Client: My target is a bacterial purine nucleoside phosphorylase: MKNYIKPNWPAPKNVKAYTTKRTGGVSQPPYDSFNFSLITGDNQDAVLTNRKILSQELNLPQEPSWLKQIHSNIVLSLGKNTQPDGTILAIPTTNHIPILDMTADTADAAFTTNTGVVCAVLTADCVPILVCDQDGTIVAAIHAGWKGIATGVIAATIKAMNINPSKLLAWLGPAIGPNAYVVKHDVYEIFLKQNPENKSAFVKYNDGFLANTYLLATLSLNHAGVTKIYGGEYCTYTQKDLFYSFRRDGEKTGRMANLIWMEG

The starting nanobody is: QVQLVESGGALVQPGGSLRLSCAASGFTSSDYDTRWYRQAPGKEREWVAGMNNDPDSKSYEDSVKGRFTISRDDARNTVYLQMNSLKPEDTAVYYCNVYKSRLYWGQGTQVTVSS

The predicted pose of the binder on its target:
């Protein structure tokens, strides 16, 4: 499985999880070659072919529930009868989310308690977080960019899963690393205003900061009660042969898929 | 193999001072993020202070600002919390925490502020 990363975490046997690398598909430059996003300007037939390759190579039980990611804190609950085009599930009442231009698949996280339902998030620098419980009864995928972290997508997802957080495992997939993620003072101020604990995730760099979004995600998971946290070992920016990076290559680049599901 | 060992917790009178130490072993470099947490009986664990290897990165919870100072000695891989003007509400188990790719926790050291 040279074109995939399997999380190194003590997940139950029935939990399957993978992150794609940028290789092993049919997309042409600048999307070469394993792009999964239909909205990046890539050839649509190439993306659909890549999605077919993904399904075949991973033996997926169904088409992943692809999300319309808008860097929000919106979380979807997916069931076996939930289709990408079918149902908007109730958002947790403690998470006030403005609904503007929503479609049924608009979210930045999804979870399911059903086997055979594939949760997926697409990334190129934002932190993908895969979550399962230690008994293999619930899984989630979270798209955690700095905006999503700051507006509480991680906390909202953990709360919505409604499992004792001490029983959860989280894996942080490939994202832009702390030695490459330059942000301006506005991002820094947002996180400091929320909690001065976040200050140590930033190192002064030129007129701004280097931000450690892995640490910011880890702190958010910890605040939600999740203590078993794994991964965070990659940098999508510097490891250009392995990963797409929006910060490195601009808007015309591909997206990695980050997938989790349960088998029966 | 990473290990964090806290020390320096004691019984002290109000207005007194203590210095907590956290010996960090098993790291190959000093580019880790470090912090102190505390947990009082019946309460949630709370963040107290933190820093990374940039000396300007120090930050503090409001109730300890001006009284507590976090510092580190990278040559000895040791983190410190200097606690001055101690109050009864500072009574807690104090935990060292380090982030380098993942979180590591120490076992805690008891601080009791009582007359």

How does it sit?

Consultant: Every structure and binding outcome here is computed, not measured. Numbering runs sequentially along each chain, without an antibody scheme.

The binder's CDR2 lies along target P196 to F202, where N52, D56, K58 and S59 make hydrogen bonds involving backbone atoms. In CDR1, D33 and R35 hydrogen-bond to target S200. Framework Y37 hydrogen-bonds to target E197, and W47 rests against P196 and E197. From CDR3, Y99 and L103 meet a target helix at Y214, L215 and T218. This design is our first reference.

Client: What does S57D do in the binder's CDR2?

Consultant: The candidate is predicted to bind far more weakly. S57 only grazes target K199, S200 and F202, yet with aspartate no reliable pose emerges. Such light contacts explain little; perhaps serine supports the loop's shape.

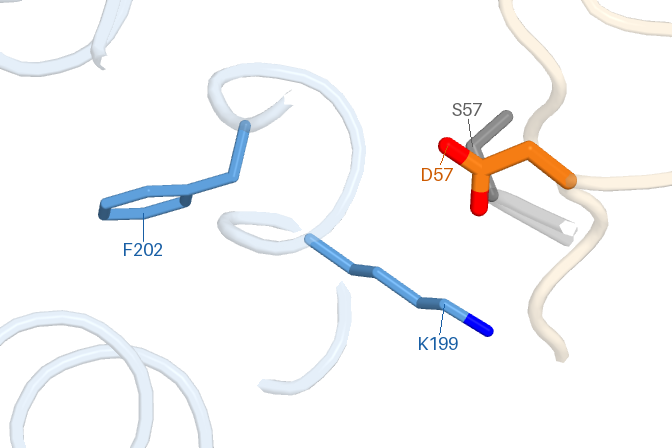
S57D near target K199 and F202, with the old side chain gray, the new one orange and target residues blue. Dashes in these pictures mark polar contacts in a single prediction; a bond that most other predictions lack is treated as absent in the text.

Client: And K58N, next door?

Consultant: Predicted affinity decreases. K58 hydrogen-bonds through its backbone to target K199, and the asparagine variant cannot be placed with confidence. Asparagine has the same backbone groups, so that bond alone does not explain the loss.

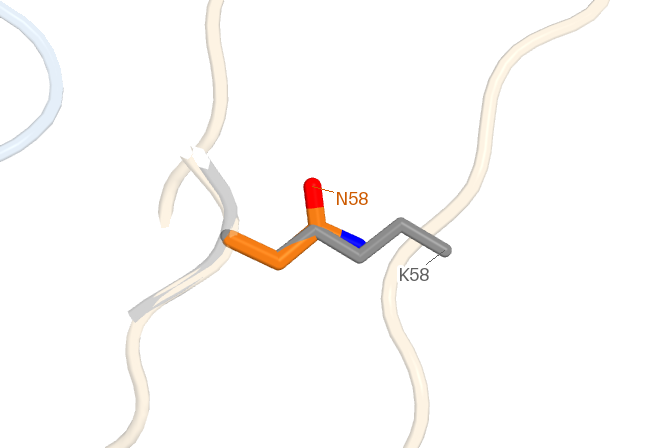
K58N, with no target residue close enough to draw.

Client: How about S59M?

Consultant: It scores far below the reference. S59 hydrogen-bonds to the backbone of target P196 and nestles against P196 and K199. Methionine lacks the hydroxyl and needs more room, which probably explains why no convincing pose remains.

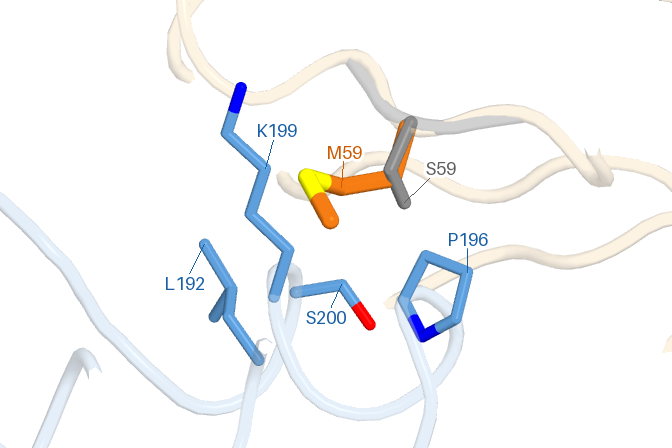
S59M laid onto the earlier pose, with target L192, P196, K199 and S200.

Client: What happens with N52Y, also in CDR2?

Consultant: This substitution is predicted to destabilize the complex greatly. The compact amide of N52 hydrogen-bonds to the target backbone at S200 and F202. A tyrosine ring is unlikely to reproduce that geometry, and the binder's placement becomes uncertain.

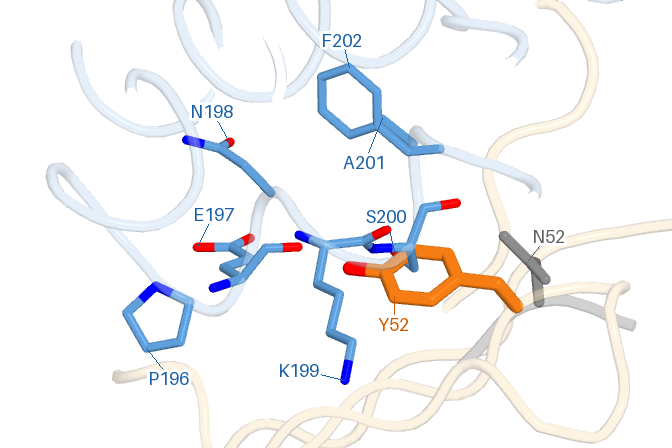
N52Y laid onto the earlier pose, beside target P196 through F202.

Client: And D54V in the same loop?

Consultant: It is far inferior by the score. D54 just brushes target V203 and K204, while valine yields no dependable pose. Aspartate may favor the loop's turn or complement the positive K204, though the contacts establish neither.

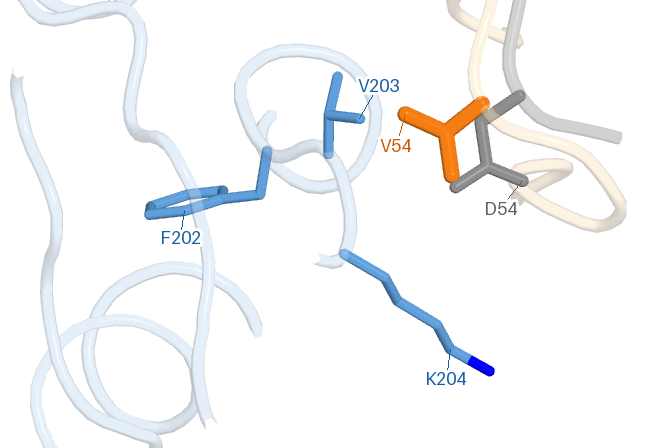
D54V laid onto the earlier pose, near target F202, V203 and K204.

Client: What about L103M in CDR3?

Consultant: This candidate is predicted to bind more tightly and becomes the reference. Both leucine and methionine pack against target T218, so no new partner explains the gain. The flexible, unbranched methionine may simply fit the helix surface better.

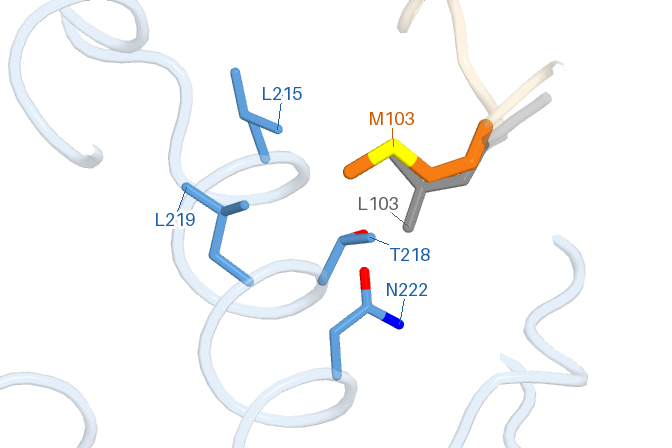
L103M beside target L215, T218, L219 and N222.

Client: With M103 in place, how does D33W in CDR1 fare?

Consultant: Predicted affinity decreases sharply. D33 hydrogen-bonds to target S200 and lies against L215; with tryptophan, no trustworthy arrangement appears. Losing the carboxylate, a good hydrogen-bond acceptor, is a plausible cause.

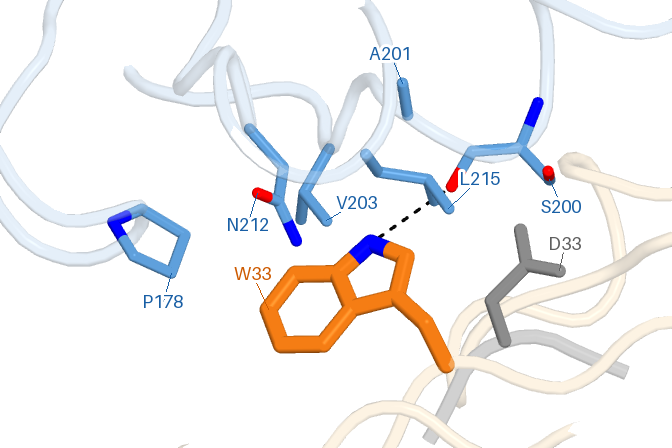
D33W among target P178, S200, A201, V203, N212 and L215.

Client: Back in CDR2, what does S57A do?

Consultant: It scores well below the reference. Serine skims target K199 and S200, whereas alanine packs against V203, but in a different binder pose. Since aspartate also fares badly, the serine hydroxyl may help organize this loop.

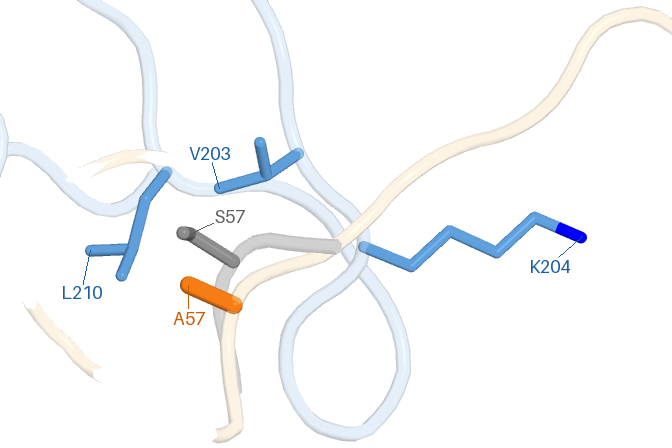
S57A with the old binder laid onto the new pose, near target V203, K204 and L210.

Client: And R35W in CDR1?

Consultant: The candidate is predicted to bind much more weakly. In the current reference, R35 forms a salt bridge with target E197, hydrogen-bonds to S200 and leans on L219. Tryptophan has neither arginine's charge nor its flexible reach, which may be why the pose is unresolved.

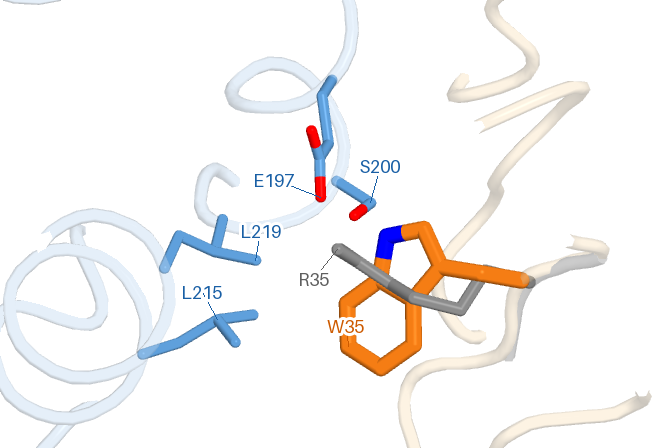
R35W laid onto the earlier pose, with target E197, S200, L215 and L219.

Client: What comes of N53R in CDR2?

Consultant: It is superior by the score, so the reference now carries R53 and M103. N53 has no lasting target contact, but arginine packs against target V203, presumably using its long hydrocarbon stem. The binder's neighboring D54 also gains packing against target K204, which may contribute.

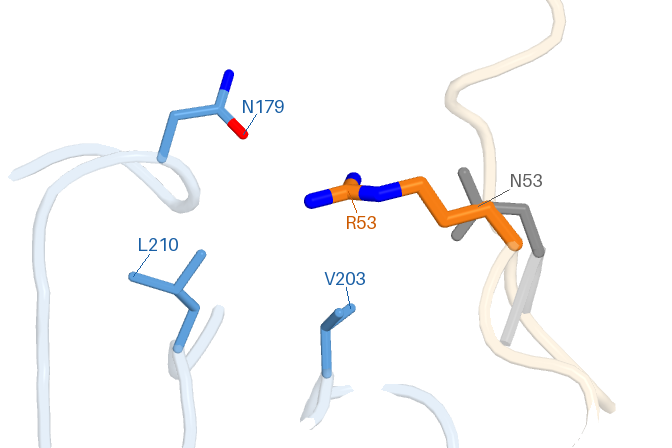
N53R near target N179, V203 and L210.

Client: How does S57D fare on this background?

Consultant: It is again predicted to destabilize the complex severely. Serine still only grazes target K199, S200 and F202, and aspartate again leaves no credible pose. The preference for serine evidently persists alongside R53 and M103.

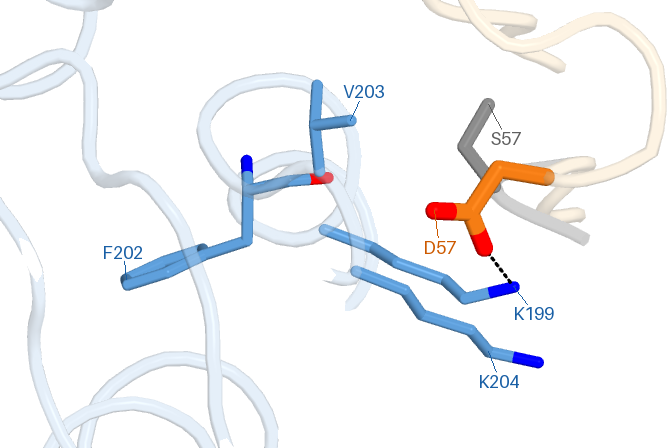
S57D near target K199, F202, V203 and K204.

Client: What about D33S in CDR1?

Consultant: It scores far below the reference. D33 hydrogen-bonds to target S200 and packs against S200 and L215, while serine gives no well-defined complex. With both a larger and a smaller replacement faring poorly, aspartate's particular reach and charge probably matter.

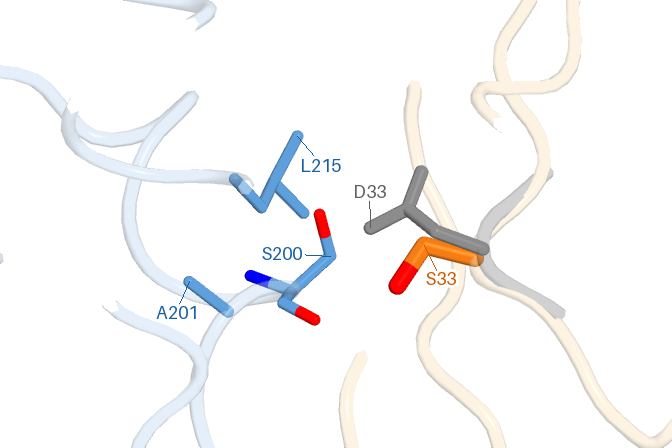
D33S laid onto the earlier pose, with target S200, A201 and L215.

Client: And S30K, in the same loop?

Consultant: Predicted affinity is essentially unchanged, and the reference stands. Neither serine nor lysine keeps steady contact with the target. Elsewhere, binder R35 regains a hydrogen bond to target S200, while target K204 loses its packing with D54 and its salt bridge with D56. These shifts may offset each other.

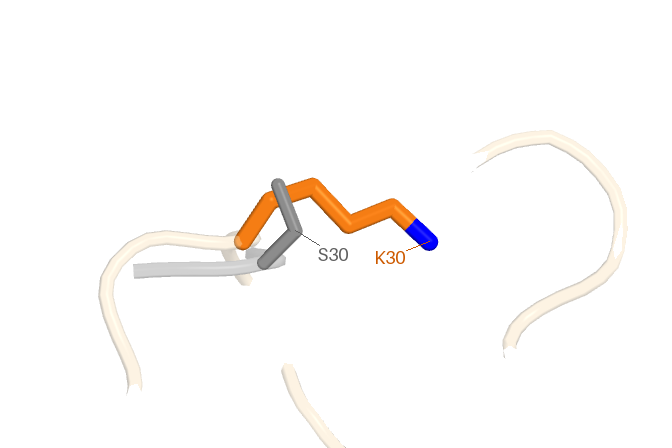
S30K, with no target residue near enough to show.

Client: What does D31G do beside it?

Consultant: It scores about level with the reference and is not kept. D31 hardly reaches target N179, and glycine makes no consistent contact, so there seems little to lose.

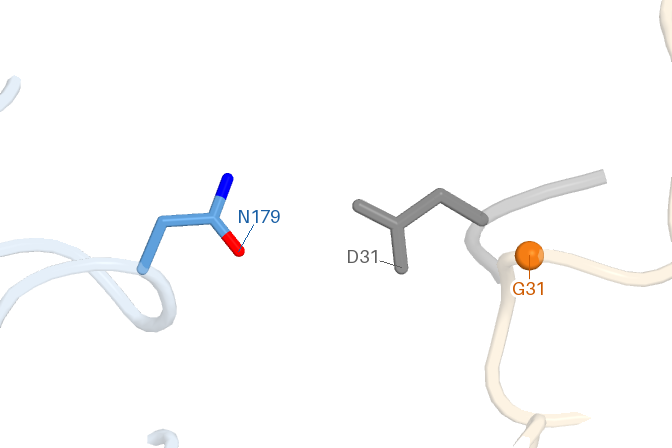
D31G near target N179.

Client: Which design comes out best overall?

Consultant: The one combining N53R and L103M. It is predicted to bind far more tightly than the start, with moderate confidence in its modelled interface. Its sequence is: QVQLVESGGALVQPGGSLRLSCAASGFTSSDYDTRWYRQAPGKEREWVAGMNRDPDSKSYEDSVKGRFTISRDDARNTVYLQMNSLKPEDTAVYYCNVYKSRMYWGQGTQVTVSS

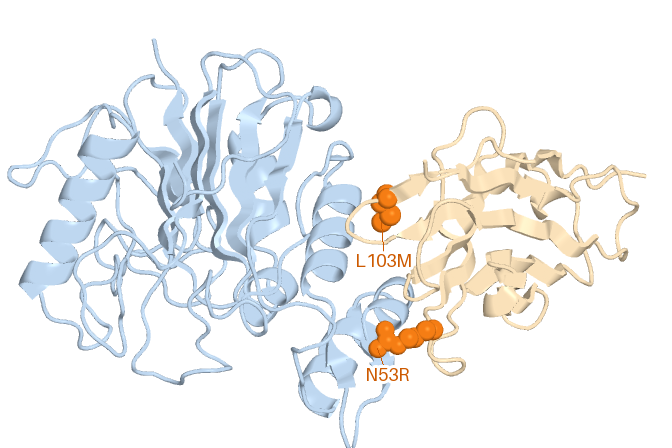
The final complex, target pale blue and binder pale orange, with side chains that differ from the start as orange spheres.

Client: So what does this target want from a binder?

Consultant: The predictions favor compact polar side chains facing target P196 to F202: binder D33 at S200, and N52 and S59 bonding to the target backbone. They also favor keeping S57 and K58, for less obvious reasons, and R35, although its contacts come and go. Binder Y37 and W47 cover target E197 and P196, and Y99 meets L215 and T218, though none of the three is tested by substitution.

Around that core, the predictions favor long, flexible side chains: R53 against target V203 and M103 against T218. The acidic D54 and D56 suit target K204, while binder positions 30 and 31 appear tolerant. They disfavor bulky replacements at binder positions 33, 35, 52 and 59, valine at 54, and even small changes to D33 or S57.